Side-chain swaps in a minibinder against a YkgJ family protein

The target is a YkgJ family cysteine cluster protein from Phycisphaerales, possibly a single domain of it.

Target sequence: MTSDADLCRVWLEALRDERLVAELGSIYADIESQVLDREPVCTASGRCCHFERFGHRLYVTGLEAAYALDRRPKSRSAECAQIQNASDAGTCPFQVGRLCGIHPVRPAGCRVFFCDDSAALWVNALAEVACDRIKAVHDRFEIEYRYMEWRAMLGMFAQTGVATEPKLPVVFEPADPFVPLSVRREGPSSGG

Starting binder, 64 residues: PLRIEIEAYLQLENRYVAFIFDIYYDDGSERTIAIYQNYDENETLEEIRERAYDFEDKILEKLQ

Predicted starting complex, target first:
């Protein structure tokens, strides 16, 4: 019987295989390409990060979770308390204000989730293809497959103490990873 | 829509920009759209700002 800690280590160690990582990266790149080809303005909203508020749950595989944890920005923590706080708030633990703090390494479900219902048919098909391809990566590399809710999967990693500490062992400095870029300001609101 | 407000944020470590469009309608309803894009080290801040305006135009077209 494989323990949760052993599973998390298997998924993280699988990322040492550059061919596996390249296949996962290719799947993510294909998602991005298809989104851009079909709908250049087909948009992602912050709705993917507000799970209970929008009646939505993100499901992920072990490799996706391991990839996100292994490759996340070095300042992003994934410890038990952070995950529990996000679960209590009904949100993603990597949400930074209205932004995704792990956007480049986010799971496939976050890459195909859009607020606009007009895109639902082609997006759902894309999501199913992506899920099938990621499962096939697990099968080809003989990696045990699990498909779990995101916060539950992150909790599994955090409870076992595998890959949840900041990549840099120092106390996290308060530097915000997002820097404002000035754009056109709205006009002043009417005072009455 | 009545108006669109735009915020933009750079993520320097991974070199991408996040655009946030808040759309306000006459009936008081709101809609938020977030668009993330990679940018090259060669791109000026003004070139990145211009993308925000291009997306604003496309959003307005789609909402018609």
């Amino acid at each position: 019987m494989t323990s949760d800690a052993d599973l998390c280590r298997v998924w993280l160690e699988a990322l040492r295989d550059e061919r596996l990582v390249a296949e996962l990266g290719s799947i993510y790149a294909d998602i991005e390409s298809q989104v851009l080809d079909r709908e250049p303005v087909c948009t992602a909203s912050g709705r993917c990060c507000h799970f209970e508020r929008f009646g939505h749950r993100l499901y992920v595989t072990g490799l996706e979770a391991a990839y996100a944890l292994d490759r996340r920005p070095k300042s992003r923590s994934a410890e038990c308390a952070q995950i529990q706080n996000a679960s209590d708030a009904g949100t993603c633990p990597f949400q930074v204000g209205r932004l995704c703090g792990i956007h480049p390494v986010r799971p496939a479900g976050c890459r195909v989730f859009f607020c606009d219902d007009s895109a639902a048919l082609w997006v759902n098909a894309l999501a199913e293809v992506a899920c099938d391809r990621i499962k096939a990566v697990h099968d080809r590399f003989e990696i045990e497959y699990r498909y779990m809710e995101w916060r539950a999967m992150l909790g599994m990693f955090a409870q076992t103490g595998v890959a949840t500490e900041p990549k840099l062992p120092v106390v996290f400095e308060p530097a915000d990873p997002f820097v404002p870029l000035s754009v056109r300001r709205e006009g002043p609101s009417s005072g009455g | 829509p009545l108006r669109i407000e735009i915020e933009a944020y750079l993520q320097l470590e991974n070199r991408y920009v996040a655009f946030i469009f808040d759309i306000y309608y006459d009936d008081g309803s709101e809609r938020t759209i977030a668009i993330y894009q990679n940018y090259d080290e060669n791109e000026t801040l003004e070139e990145i700002r211009e993308r925000a305006y291009d997306f604003e135009d496309k959003i307005l077209e789609k909402l018609q």

Nothing here is measured: every structure and every effect on binding is a model's prediction.

The first variant carries A8→V and Y16→F, with the starting binder as the baseline. Binder A8, in strand 1, rests against target L181 and pairs with its backbone. Binder Y16, in strand 2, hydrogen-bonds to the backbone of target C100 and lies against H103, P104 and F178. The variant is predicted to be the weaker binder. V8 keeps the pairing and adds target V183, while F16 keeps the ring contacts but has no hydroxyl to offer C100. Binder L10, A18 and I20 also lose contacts. The missing hydrogen bond is a plausible cause, though the swaps are not separated.

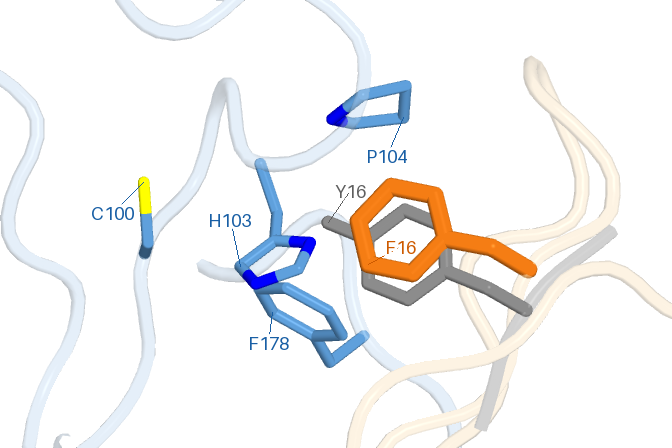
Y16→F, with the old side chain in gray, the new one in orange, and target C100, H103, P104 and F178 in blue. Each close-up shows one of several predicted models, with close polar atoms joined by dashes; the text follows the consensus of the predictions, so the two can differ.

Binder E5, in strand 1, has no steady contact with the target. With E5→N in place, the binder is predicted to match the baseline. N5 finds no partner either, so removing the charge here seems to matter little.

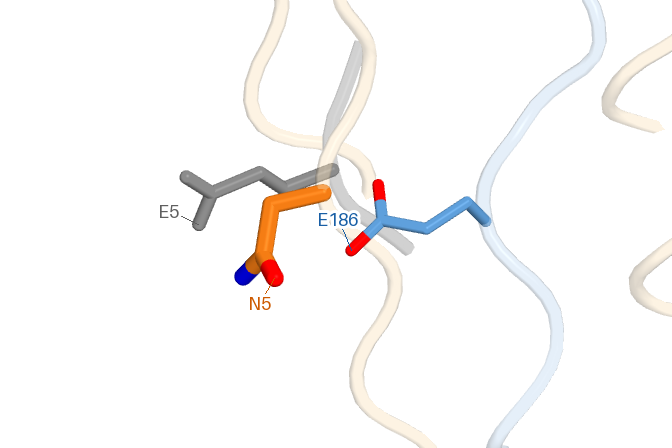
E5→N, shown with target E186.

Next, E5→R comes with K58→Y in the helix, where the binder's lysine also lacks a steady partner. The pair likely makes the binder neither tighter nor looser. Y58 meets target V41, while R5 puts a positive charge near target R98 and R185. A small gain may offset some repulsion, or both may be negligible.

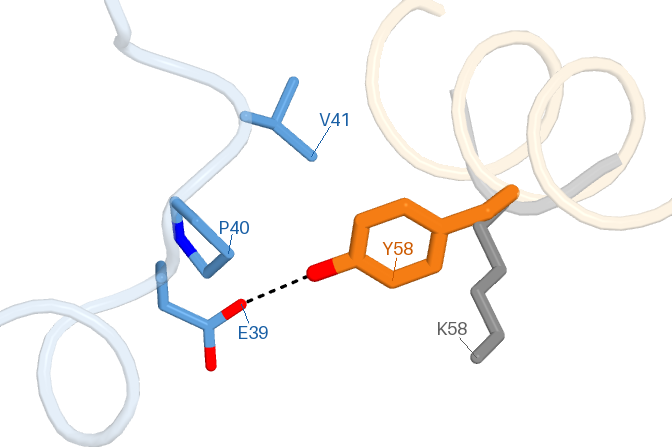
K58→Y near target E39, P40 and V41, with the old binder laid onto the new pose.

The N14→L, E46→D variant is built from the same baseline. Binder N14, in the loop after strand 1, only grazes target P73 and P104, and binder E46, in the helix, holds no contact. This variant is predicted to be by far the stronger binder, and it becomes the baseline. L14 settles against both prolines, and binder Y16 gains a hydrogen bond to the backbone of target G101, although binder I20 leaves target R98. Proline rings offer a nonpolar surface that suits leucine better than an amide. Since D46 stays clear of the target, L14 is the likelier source of the gain, but neither swap is tried alone.

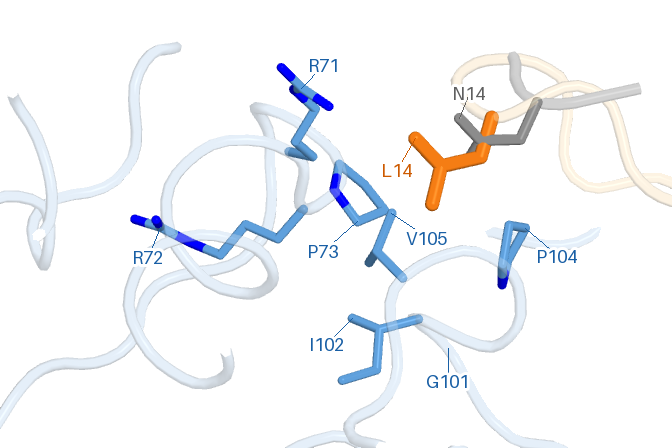
N14→L among target P73, G101, I102, P104 and V105.

E7→Y and R49→N come next. Binder E7, in strand 1, forms a salt bridge with target R98. Binder R49, in the helix, leans on target L181 and hydrogen-bonds to the backbone of S182. With both swaps in place, the binder is expected to match the baseline. Y7 only brushes target R98 and V183, and N49 keeps the hydrogen bond but gives up L181. The salt bridge and the long arginine side chain both look dispensable in this setting.

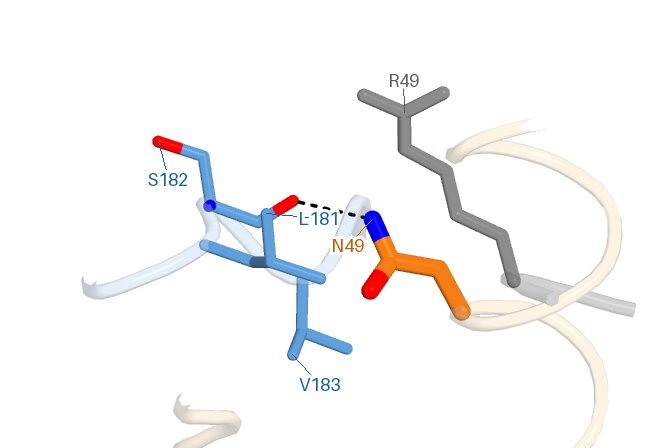
R49→N beside target L181, S182 and V183.

Binder I20, in strand 2, sits against target L99. I20→E likely leaves binding neither tighter nor looser than the baseline. E20 still touches L99 and adds a salt bridge to target R98, while binder K62 gains a hydrogen bond to the backbone of target V41. The new ion pair may only repay the cost of taking a carboxylate out of water.

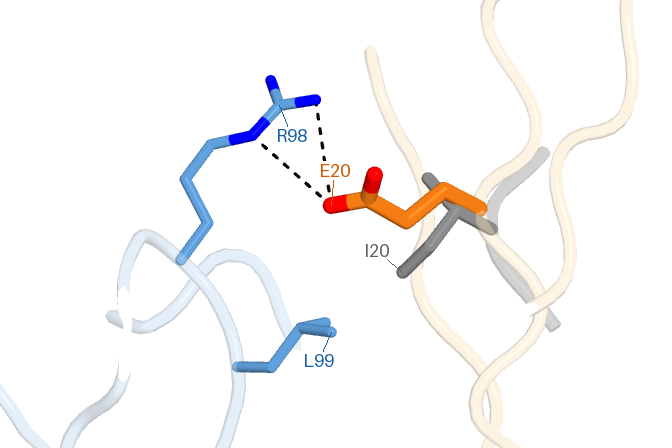
I20→E with target R98 and L99.

The next variant carries Y16→W alone. In the baseline, this binder tyrosine hydrogen-bonds to the backbones of target C100 and G101 and touches H103, P104 and F178. The variant is modelled as the weaker binder. W16 keeps the ring contacts and spreads to target P73, G101 and I102, but the hydrogen bonds are gone. Extra surface apparently cannot replace a hydroxyl that satisfies the target's backbone, which also fits the phenylalanine result.

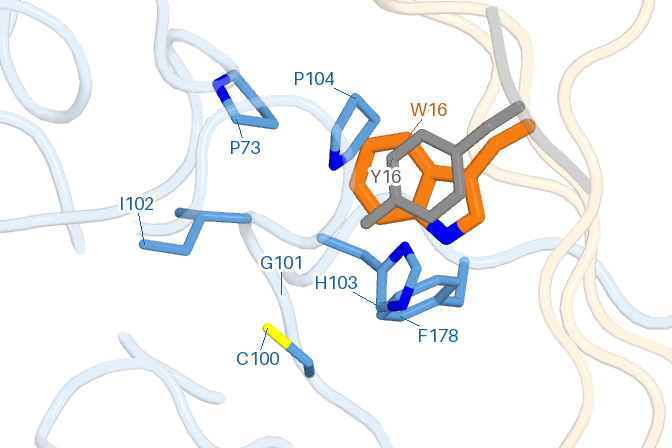
Y16→W among target P73, C100, G101, I102, H103, P104 and F178.

L10→R is paired with L14→M. Binder L10, in strand 1, pairs with the backbone of target V179 and touches L181, and binder L14 covers target P73 and P104. With these swaps, the binder is predicted to perform on a par with the baseline. R10 keeps the backbone pairing but loses L181. M14 holds both prolines and reaches target V105. Position 14 seems to accept another flexible nonpolar side chain, and at position 10 the backbone may matter most.

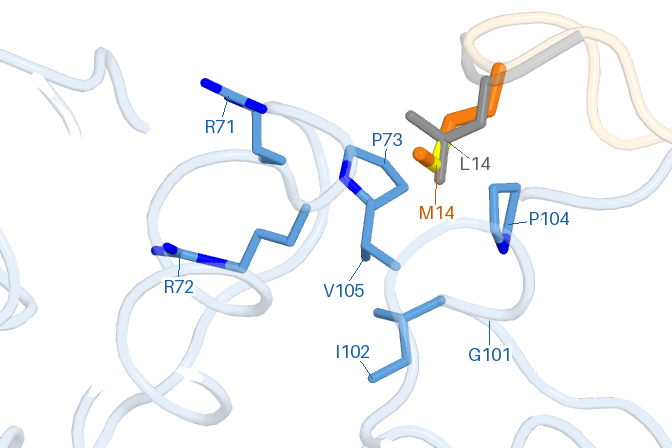
L14→M among target P73, I102, P104 and V105.

Y9→F and Y16→M follow. Binder Y9, in strand 1, lies against target L99, F178 and P180, while binder Y16 has its hydrogen bonds to target C100 and G101 and its ring contacts. Together the swaps likely make the binder much looser than the baseline. F9 keeps the same partners. M16 still touches target H103, P104 and F178, but has neither ring nor hydroxyl and loses the hydrogen bonds. Position 16 is the main suspect, given the earlier swaps there, though F9 may contribute.

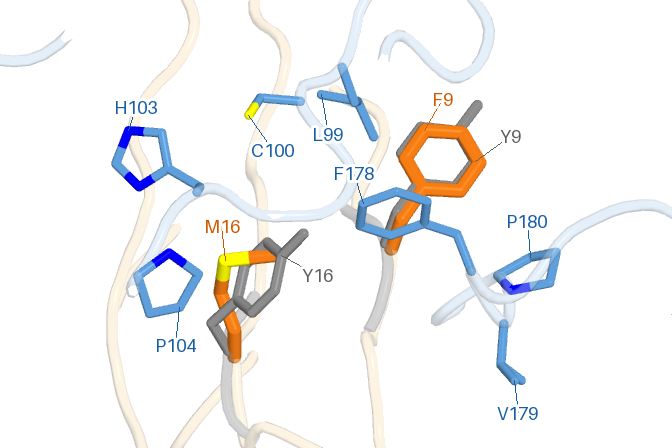
Y9→F and Y16→M with target L99, C100, H103, P104, F178 and P180.

The next variant combines Q11→M and I48→A. Binder Q11, in strand 1, touches target F178, and binder I48, in the helix, touches target L181. The prediction is a far weaker binder than the baseline. M11 trades F178 for target P73, and A48 no longer reaches the target. Binder Y16, R49 and Y53 lose their hydrogen bonds to target G101, S182 and R184, respectively. Shrinking I48 may leave a gap beside L181 and unsettle the helix, but the loss cannot be assigned to either swap.

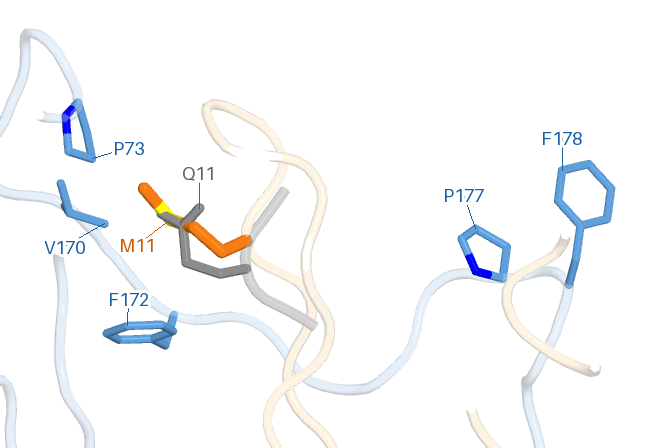
Q11→M with target P73, F172, P177 and F178.

A8→R comes with D22→Q. Binder A8 pairs with and rests against target L181, and binder D22, in strand 2, forms a salt bridge with target R98. With both in place, the binder is predicted to underperform the baseline. R8 keeps the L181 contacts, but Q22 hardly reaches R98. Binder I6 and Y53 let go of target V183, and Y53 loses its hydrogen bond to target R184, which now forms a salt bridge with binder D46. The cost could come from the lost D22 charge or from a bulky arginine disturbing the contacts around V183.

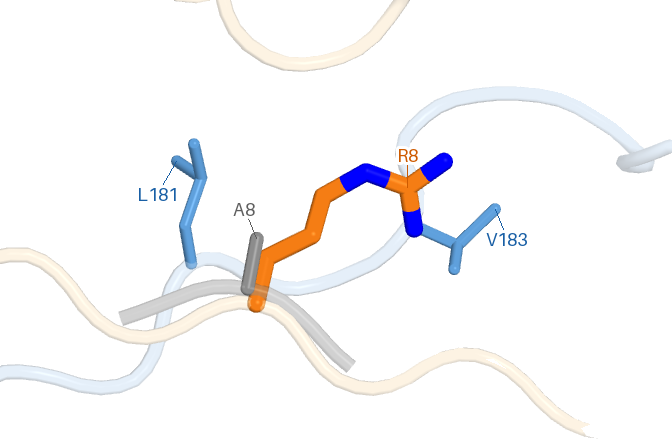
A8→R beside target L181 and V183.

I20→M returns to the binder isoleucine that touches target L99. The swap likely makes the binder neither tighter nor looser. M20 reaches target R98 as well as L99, and binder E56 meets target E186. As with glutamate, a side chain that still covers L99 appears to be enough.

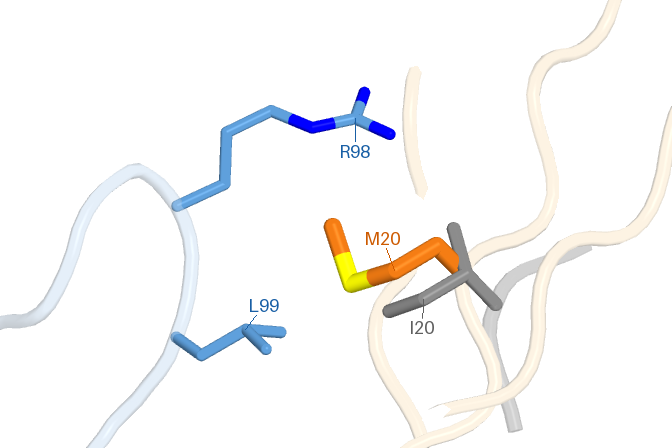
I20→M with target R98 and L99.

The Y53→F variant alters a binder helix residue that lies along target V183 and R184 and hydrogen-bonds to the R184 backbone. It is computed to be neither stronger nor weaker than the baseline. F53 loses the hydrogen bond, keeps the other contacts and adds target R185. Here the ring seems sufficient, in contrast to position 16.

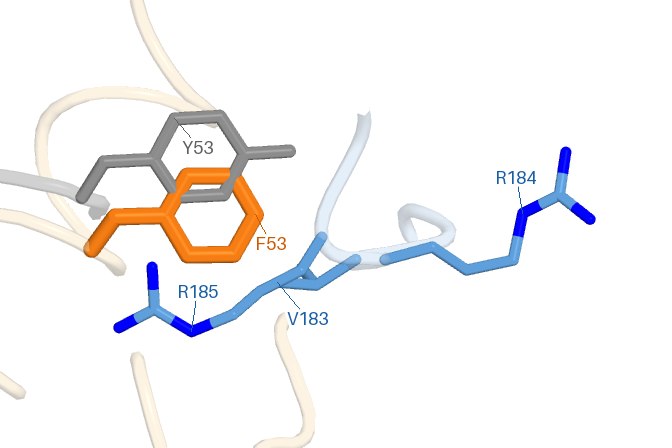
Y53→F along target V183, R184 and R185.

A8→I and I20→L change the binder residues facing target L181 and L99, respectively. With them in place, the binder is expected to keep level with the baseline. I8 retains the backbone pairing and adds target V183, and L20 stays on L99. Binder R49 gains contacts but comes close to the like charge of target R184. A branched nonpolar residue evidently fits at position 8, which points further toward Y16→F as the cause in the first variant.

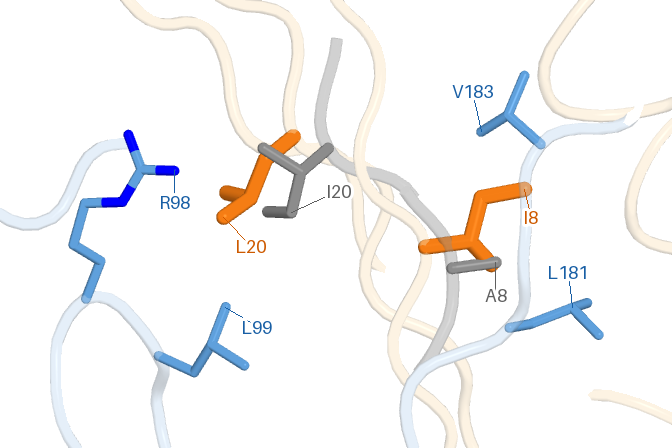
A8→I and I20→L with target R98, L99, L181 and V183.

Binder A34, in strand 3, makes only glancing contact with target A44 in the baseline. A34→I likely makes the binder tighter, and this variant becomes the baseline. I34 reaches target R98 and L99 and restores a backbone hydrogen bond with A44 that the starting binder had. Binder I20, I33 and K58 gain contacts with target R98, T43 and V41, respectively. Isoleucine favors strands and probably fills space that alanine left open, steadying this edge of the interface.

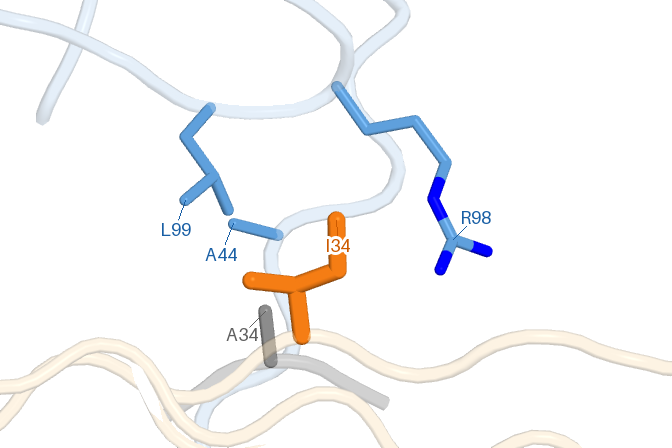
A34→I with target A44, R98 and L99.

The I6→E variant is built from this new baseline, where binder I6, in strand 1, touches target V183. It is predicted to bind neither more strongly nor more weakly. E6 gives up V183 and forms a salt bridge with target R185, apparently an even trade.

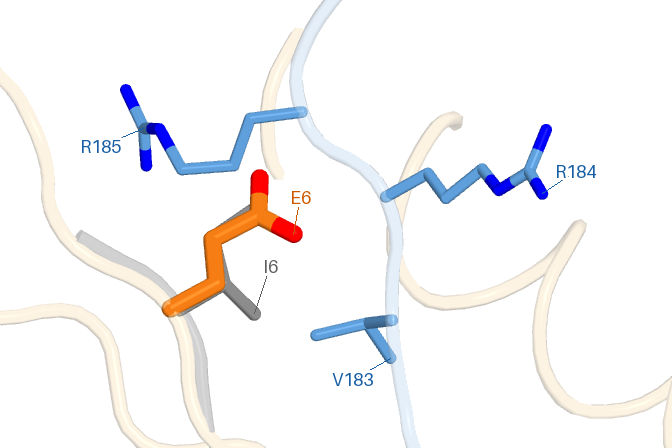
I6→E near target V183, R184 and R185.

L12→T is paired with E56→Q. Binder L12, in the loop after strand 1, touches target V179, and binder E56, in the helix, forms a salt bridge with target R185. With both swaps, the binder is modelled as matching the baseline. T12 has no steady contact and Q56 only skims R185, so neither original interaction seems to carry much weight.

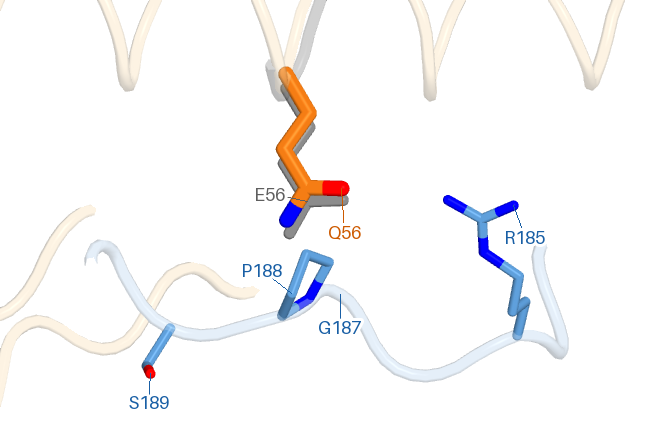
E56→Q near target R185, G187, P188 and S189.

The best design overall carries N14→L, E46→D and A34→I, and is predicted to bind far better than the starting binder, with a confidently modelled interface.

Final sequence: PLRIEIEAYLQLELRYVAFIFDIYYDDGSERTIIIYQNYDENETLDEIRERAYDFEDKILEKLQ

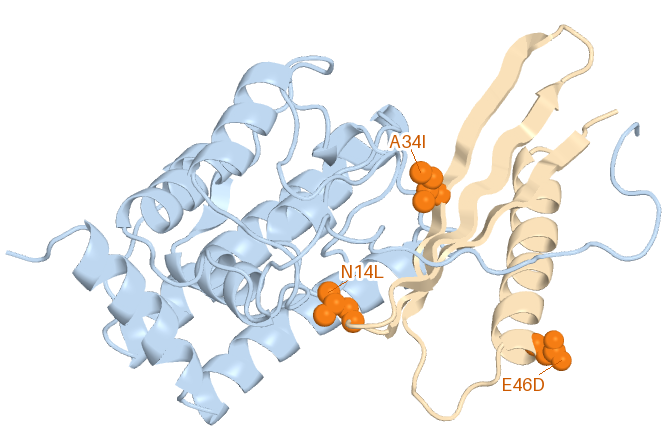
The final complex, with the target in pale blue, the binder in pale orange and the side chains that differ from the start as orange spheres.

The predictions favor a binder that meets this target's loops with backbone hydrogen bonds and close nonpolar packing. Binder positions 8 and 10 pair with the backbones of target L181 and V179, and position 34 with A44. The clearest side-chain preference is tyrosine at binder position 16, with its hydroxyl toward target C100 and G101 and its ring against H103, P104 and F178. Position 14 appears to want leucine or methionine over target P73 and P104, and position 34 prefers isoleucine to alanine beside target R98 and L99. Binder position 9 keeps an aromatic ring against target L99, F178 and P180 throughout, so its need for one is untested.

The models argue against replacing binder Y16, against combining Q11→M with I48→A, and against combining A8→R with D22→Q. Binder positions 5, 6 and 20 tolerate varied chemistry, and position 53 can do without its hydroxyl. New salt bridges to target R98 or R185 bring no predicted gain. The predictions favor keeping the backbone bonds and filling the nonpolar gaps beside them.